# Substitutions in a helical minibinder against a NYN domain-containing protein

The starting design is a 91-residue, four-helix minibinder directed at a NYN domain-containing protein from the Bacteroidota/Chlorobiota group.

Target sequence: MKEIIIIDGNNLLKKSNIKGSGEDDRLTLYEKVKSRLGLHQKCIFFFDGYGESSKDDIIFSYDKTADELMKNYIEKNYLREVITVISTDRGITEFAEVCSCKIKLSEKFWAEINNPVSNKNINQLYIPPEEYEKPERMSKKDLDEFRKYFS

Starting binder sequence: SERRERERRLAARAFRLGIEVAAHKVRRRAPPGMSREELADAFAAEALYLIRRVNRAYGLRPSVREILELVDAHPELKEEYFRYREEVVTQ

In silico complex, binder last:
Amino acid sequence: MKEIIIIDGNNLLKKSNIKGSGEDDRLTLYEKVKSRLGLHQKCIFFFDGYGESSKDDIIFSYDKTADELMKNYIEKNYLREVITVISTDRGITEFAEVCSCKIKLSEKFWAEINNPVSNKNINQLYIPPEEYEKPERMSKKDLDEFRKYFS
Amino acid sequence: SERRERERRLAARAFRLGIEVAAHKVRRRAPPGMSREELADAFAAEALYLIRRVNRAYGLRPSVREILELVDAHPELKEEYFRYREEVVTQ
Repeated sequence: MKEIIIIDGNNLLKKSNIKGSGEDDRLTLYEKVKSRLGLHQKCIFFFDGYGESSKDDIIFSYDKTADELMKNYIEKNYLREVITVISTDRGITEFAEVCSCKIKLSEKFWAEINNPVSNKNINQLYIPPEEYEKPERMSKKDLDEFRKYFS
Repeated sequence: SERRERERRLAARAFRLGIEVAAHKVRRRAPPGMSREELADAFAAEALYLIRRVNRAYGLRPSVREILELVDAHPELKEEYFRYREEVVTQ
């Protein structure tokens, strides 16, 4: 089964050891990741802002945000694809978790990319962020109101 | 205002995604032998929970009243809710 790895490109670049954020830096990041993909893995990079690329798996957001494009991708495809999301942005990771995507934090992903020693057993770590602001607990009154409306 | 309109669009998206995911989760997790009423109740609980989570991921914190006012203003959302509920209860 093929895994689709969607990558918050600016977030990963920031967590990498690559300095700068220009086209060459993005291509360096891209080529490094692509060189480490397994046979059954495909990736798509999402970057903020305006840019052009000859690579069909590098997407720029133009007037939108990479965050928005990634959420749109998840919403459209999560039922049909096995999606792994690479980011530390809570808005993206909470959205991905709701849709049952796999999540890998950008620093962990980059460390795995740069460590050629076998690391199969550690690449699935997702630590639910206790720092992420959780929704308010659902009161019985709220649930009853909701149920009554749709009764 | 454009800000309020954007928030309404996001809230509607959150509602749609929340009920879709809720339906899939309840169908997958429900033990055998649940009644239609029990399944509908489980779906409602999961839907409200996930609608609130998706809204929060968009930076919004609507009350239940505000969610229901949105549904009143957009009858297609109510139709979609009942369609997903029927999918859950007729498994």

Binder helices 1 and 2 lie against the target surface around Tyr78, Phe95 and Val98. All four helices help enclose the target's C-terminal helix, which presents Phe146, Tyr149 and Phe150. All structures and binding effects here come from computation, not measurement.

## Trial 1: Leu68→Arg/Phe82→Gly

Binder Leu68 (helix 3) packs against target Glu145, Phe146, Tyr149 and Phe150, and binder Phe82 (helix 4) against Phe150. Carrying both substitutions, the binder is essentially unchanged in predicted binding, and the start remains the running best. Arg68 keeps Glu145 and Tyr149 and forms a salt bridge with the former, which may offset the lost phenylalanine contacts.

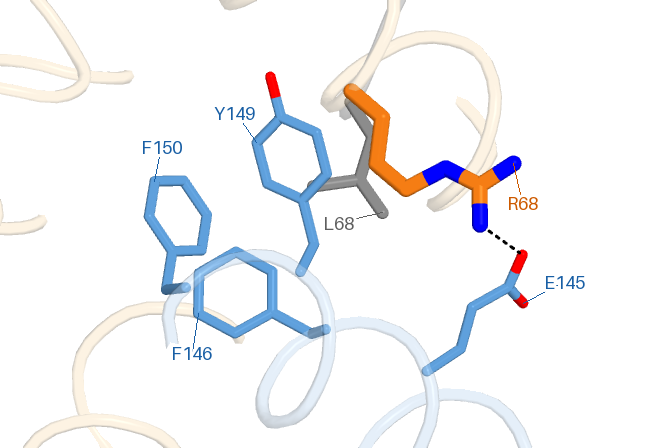
Leu68→Arg near target Glu145, Phe146, Tyr149 and Phe150, with the old side chain gray, the new one orange and the target blue. The close-ups each come from a single predicted structure, whose polar contacts are dashed; the discussion ignores those that don't recur across predictions.

## Trial 2: Glu20→Phe/Ala44→Leu

Binder Glu20 (helix 1) packs on and hydrogen-bonds to target Tyr78, while Ala44 (helix 2) rests on target Phe146. Per the model, the pair probably lowers affinity, and it is dropped. Phe20 finds no steady partner. Leu44 reaches target Arg147, but binder Asp41 loses its packing and backbone hydrogen bond there, perhaps through crowding.

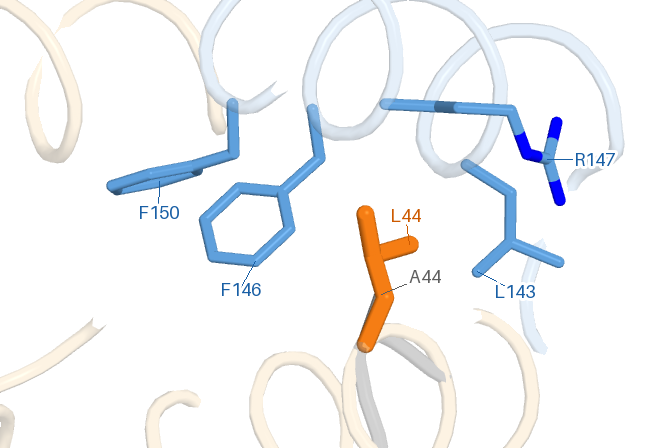
Ala44→Leu overlaid near target Leu143, Phe146, Arg147 and Phe150.

## Trial 3: Ile19→Ala/Leu48→Met

Binder Ile19 (helix 1) has no steady target contact, and Leu48 (helix 2) sits against target Met138, Leu143 and Phe146. The variant likely ranks above the running best as a binder and replaces it. Ala19 stays out of contact, Met48 keeps Met138 and Phe146, and binder Arg52 loses its salt bridge to target Asp142. Flexible methionine may fit more easily, but the contacts do not explain the gain.

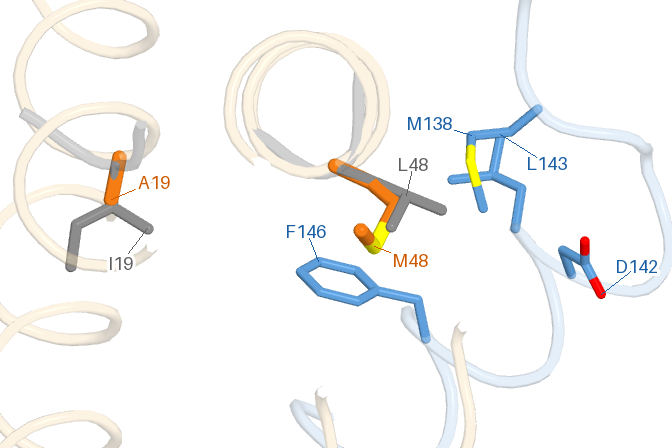
Leu48→Met and Ile19→Ala, with target Met138, Asp142, Leu143 and Phe146.

## Trial 4: Arg56→His/Leu68→Ala

Binder Arg56 (helix 2) pairs with target Glu133 and touches Pro135, while Leu68 covers target Glu145, Phe146 and Tyr149. In predicted binding, the variant is inferior to the running best and is set aside. His56 keeps only Pro135 and Ala68 only Tyr149, so both may be too short.

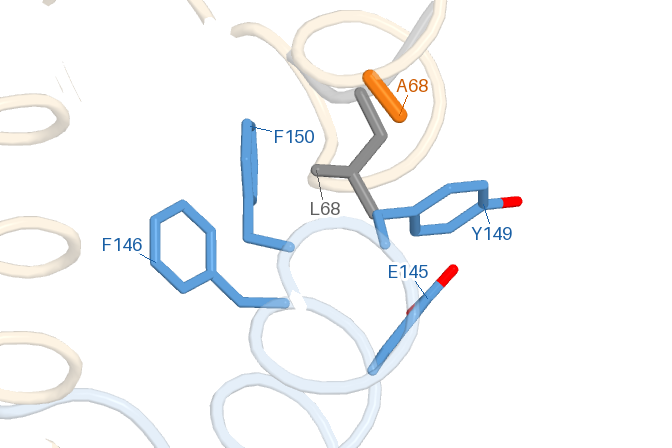
Leu68→Ala near target Glu145, Phe146, Tyr149 and Phe150.

## Trial 5: Glu20→Pro/Asp41→Glu

Binder Glu20 holds target Tyr78, and Asp41 (helix 2) engages target Arg147 through packing, a salt bridge and a backbone hydrogen bond. With these substitutions, the binder is predicted to underperform the running best by a wide margin. No reliable pose emerges. Proline probably disturbs helix 1, although the longer Glu41 could contribute.

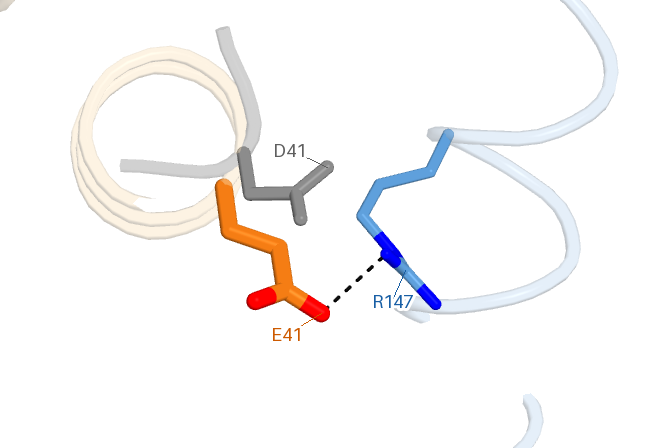
Asp41→Glu beside target Arg147.

## Trial 6: Glu46→Gln/Val54→Ala

In binder helix 2, Glu46 has no steady partner and Val54 packs against target Phe95. The pair is expected to weaken binding and is not kept. Gln46 only grazes target Tyr132 and Glu133, and Ala54 only grazes Val98. Binder Arg53 also leaves target Val98 and Pro135, suggesting looser local packing.

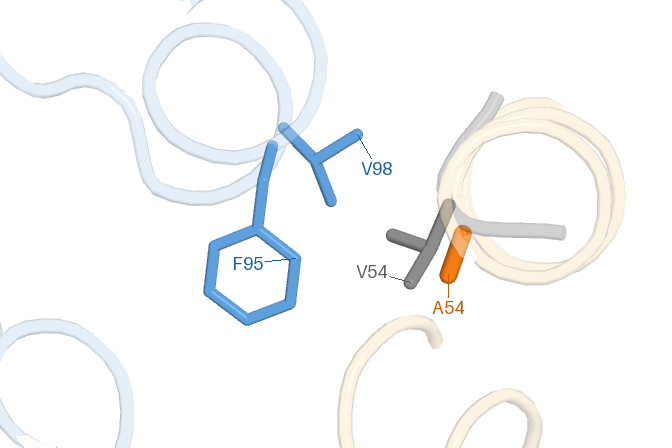
Val54→Ala near target Phe95 and Val98.

## Trial 7: Tyr49→Asp/Val54→Trp

Binder Tyr49 (helix 2) brushes target Pro135, Glu136 and Met138, and Val54 meets Phe95. Carrying both substitutions, the binder is greatly impaired in modelled binding. The pose shifts: Trp54 lands on target Glu31 and Pro128, and binder Leu17 leaves target Tyr78 and Phe95. Tryptophan may be too large for the original site, while Asp49 offers little nonpolar surface.

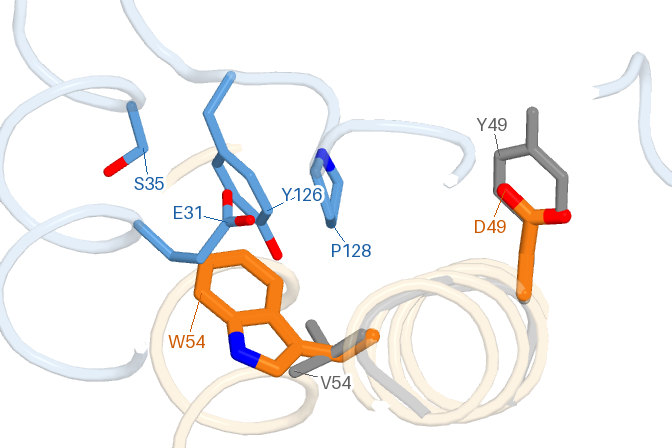
Val54→Trp and Tyr49→Asp overlaid, with target Glu31, Ser35, Tyr126 and Pro128.

## Trial 8: Arg3→Glu/Val21→Ala

In binder helix 1, Arg3 makes no steady target contact and Val21 lies against target Tyr78 and Val98. Per the model, the pair probably boosts affinity, and it joins the running best. Ala21 keeps both partners and adds a backbone hydrogen bond with Tyr78. Binder Glu20 gains target Leu79, and binder Lys25 reaches the backbone of target Glu97. The smaller side chain may let the helix settle closer, though an indirect effect of Glu3 remains possible.

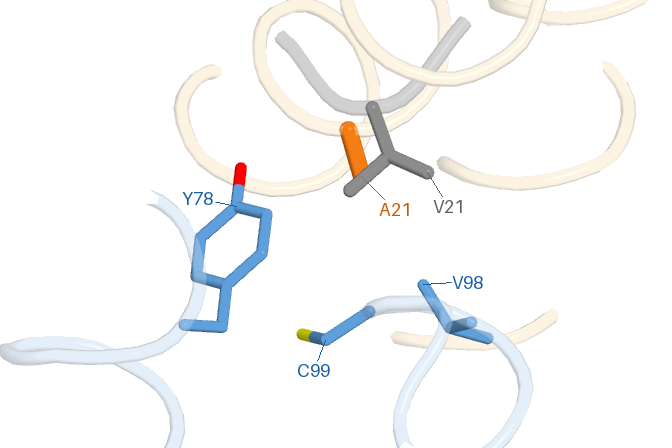
Val21→Ala near target Tyr78, Val98 and Cys99.

## Trial 9: Ala21→Ile/Lys78→Leu

Binder Ala21 nestles against target Tyr78 and Val98, and binder Lys78 (helix 4) lies along target Tyr149 and Phe150. The variant likely ranks far below the running best as a binder. Ile21 adds target Cys99 but loses the backbone hydrogen bond, as does binder Lys25, consistent with bulk pushing helix 1 away. Leu78 no longer reaches Tyr149.

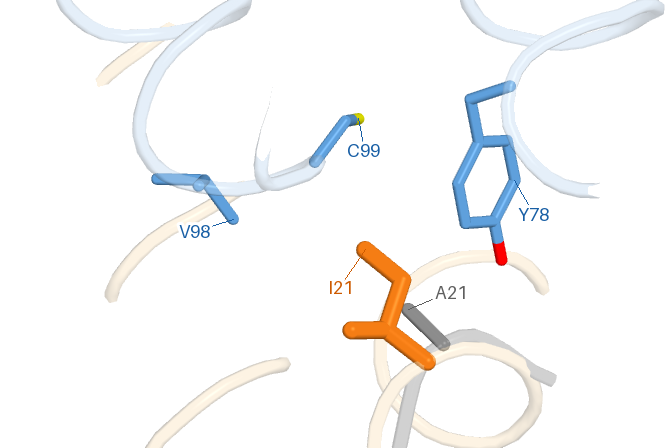
Ala21→Ile near target Tyr78, Val98 and Cys99.

## Trial 10: Arg13→Glu/Glu20→Trp

Binder Arg13 (helix 1) hydrogen-bonds to target Asn72 and pairs with Glu75, while Glu20 contacts target Tyr78 and Leu79. The substitutions presumably make the binder far inferior to the running best in affinity. The model cannot place it with confidence. Glu13 would face a like charge at Glu75, and Trp20 cannot accept a hydrogen bond as glutamate does.

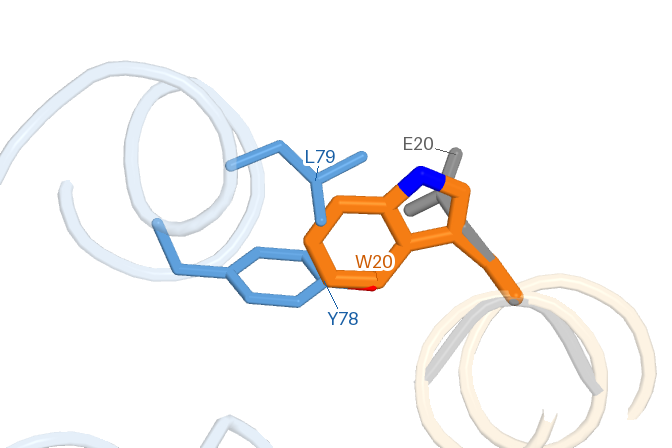
Glu20→Trp overlaid near target Tyr78 and Leu79.

## Trial 11: Glu20→Asp/Tyr81→Met

Binder Glu20 spans target Tyr78 and Leu79, and Tyr81 (helix 4) packs against target Phe146 and Phe150. With this pair, the binder is predicted to fall well short of the running best. Its placement is again uncertain. Aspartate keeps the charge but may lack the reach, and Met81 gives up an aromatic ring.

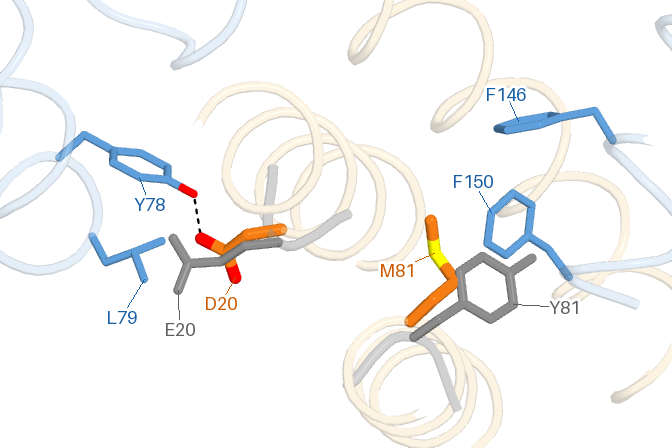
Glu20→Asp and Tyr81→Met, with target Tyr78, Leu79, Phe146 and Phe150.

## Trial 12: Asp72→Ser/Lys78→Arg

Binder Asp72 (helix 3) packs on and hydrogen-bonds to target Tyr149, and binder Lys78 touches Tyr149 and Phe150. The pair is expected to improve binding and is carried forward. Ser72 keeps a hydrogen bond to Tyr149 and adds one through the backbone. Arg78 retains both rings, which its flat guanidinium group may suit. Elsewhere, binder Glu46 pairs with target Arg137 and Tyr49 settles on target Pro135, so some of the benefit could be indirect.

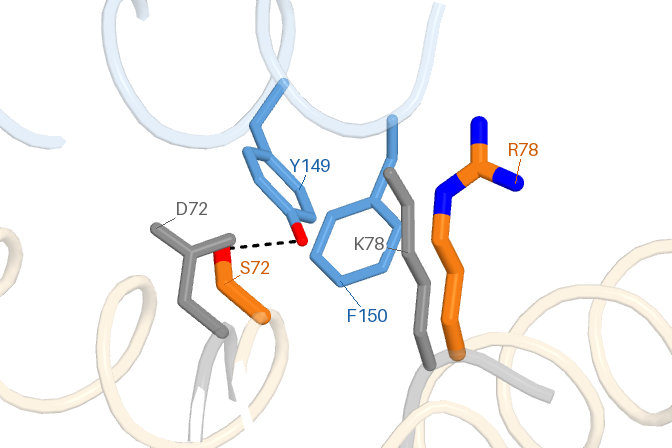
Lys78→Arg and Asp72→Ser near target Tyr149 and Phe150.

## Trial 13: Phe15→Arg/Glu20→Ala

Binder Phe15 (helix 1) packs against target Phe150, and Glu20 against Tyr78 and Leu79. Carrying both substitutions, the binder is severely impaired in predicted binding. No dependable pose is found. Arg15 would put a charge in an aromatic cluster, and Ala20 removes the side chain's hydrogen-bond acceptor.

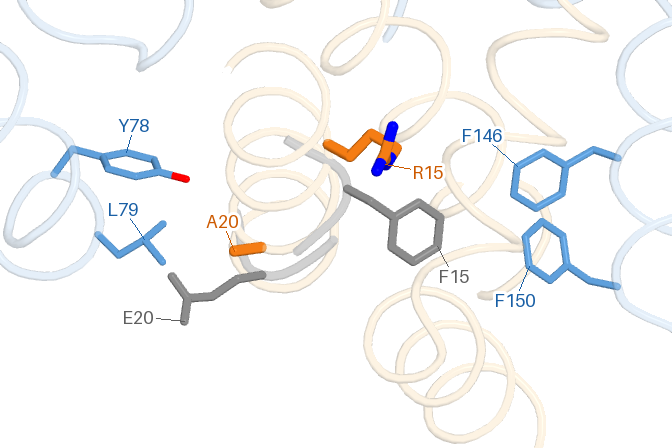
Glu20→Ala and Phe15→Arg, with target Tyr78, Leu79, Phe146 and Phe150.

## Trial 14: His24→Asp/Met48→Leu

Binder His24 (helix 1) touches target Leu79, and Met48 touches target Met138 and Phe146. Per the model, the pair probably lowers affinity sharply. Leu48 regains target Leu143 and Asp24 stays on Leu79, but binder Lys25 loses its salt bridge to target Glu97 and its contacts with Val98 and Ser100. An acid may suit Leu79 poorly, although the reversion at position 48 could share responsibility.

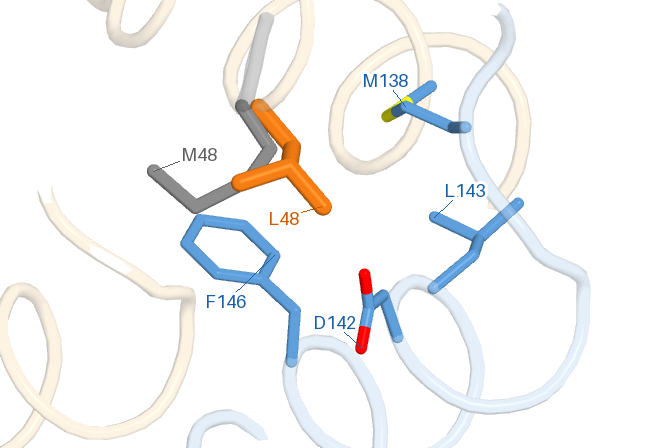
Met48→Leu near target Met138, Asp142, Leu143 and Phe146.

## Trial 15: Glu46→Ile/Ala57→Tyr

Binder Glu46 pairs with target Arg137, while Ala57 (helix 2) packs on target Phe95 and makes a backbone hydrogen bond with Lys71. The variant likely ranks far below the running best as a binder. Tyr57 keeps both partners, but Ile46 has none, and the salt bridge from binder Lys25 to target Glu97 also disappears. Lost charge pairing, added bulk or both may be responsible.

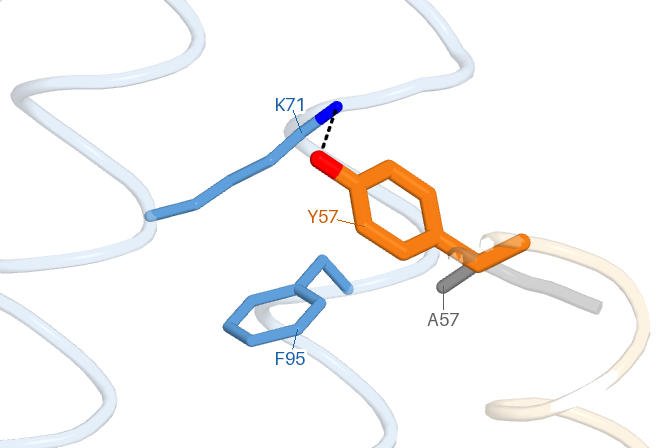
Ala57→Tyr near target Lys71 and Phe95.

## Trial 16: Leu50→Met/Val71→Thr

Binder Leu50 (helix 2) packs against target Val98, and Val71 (helix 3) against target Tyr149 and Phe150. The substitutions presumably leave the binder far inferior to the running best in affinity. The model yields no trustworthy pose. Thr71 would bring a hydroxyl into a nonpolar contact, and Met50 may fit Val98 less well.

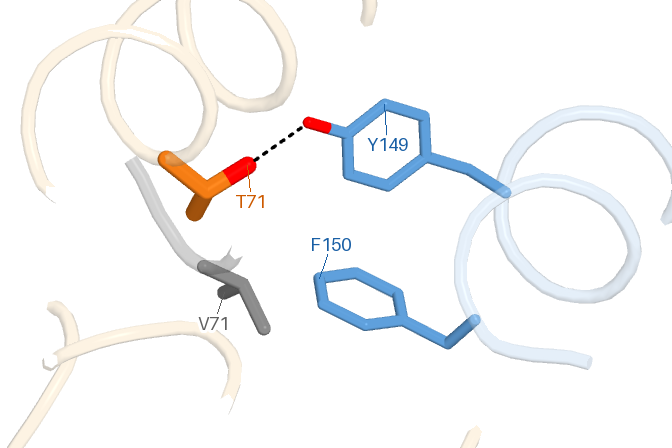
Val71→Thr near target Tyr149 and Phe150.

## The final design

The best design comes from trial 12 and carries Arg3→Glu/Ile19→Ala/Val21→Ala/Leu48→Met/Asp72→Ser/Lys78→Arg. It is predicted to bind far better than the start, with a confidently modelled interface.

Final binder sequence: SEERERERRLAARAFRLGAEAAAHKVRRRAPPGMSREELADAFAAEAMYLIRRVNRAYGLRPSVREILELVSAHPELREEYFRYREEVVTQ

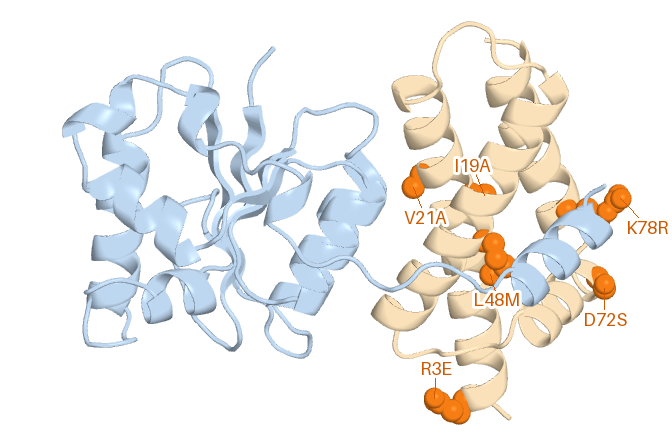
The final complex, with the target pale blue, the binder pale orange and the substituted side chains as orange spheres.

## What the target wants from a binder

Because every trial pairs two substitutions, preferences at single positions are inferences. Around target Phe146, Tyr149 and Phe150, the predictions favor aromatic binder residues at 15 and 81, nonpolar Met48 and Val71, and a long side chain at 68. Ser72 and Arg78 together suit Tyr149, while Phe82 appears dispensable when Arg68 is present.

Around target Tyr78, Phe95 and Val98, they favor nonpolar Leu17 and Leu50, a medium-sized Val54, small residues at 21 and 57, and glutamate at 20, where every replacement belongs to a variant with weaker predicted binding. They also favor complementary charges: binder Arg13 opposite target Glu75, Lys25 and Arg53 opposite Glu97, and Glu46 opposite Arg137.

The predictions argue against bulk at binder positions 21, 44, 54 and 57, acids at 13 and 24, polar groups at 15 and 71, and proline within helix 1.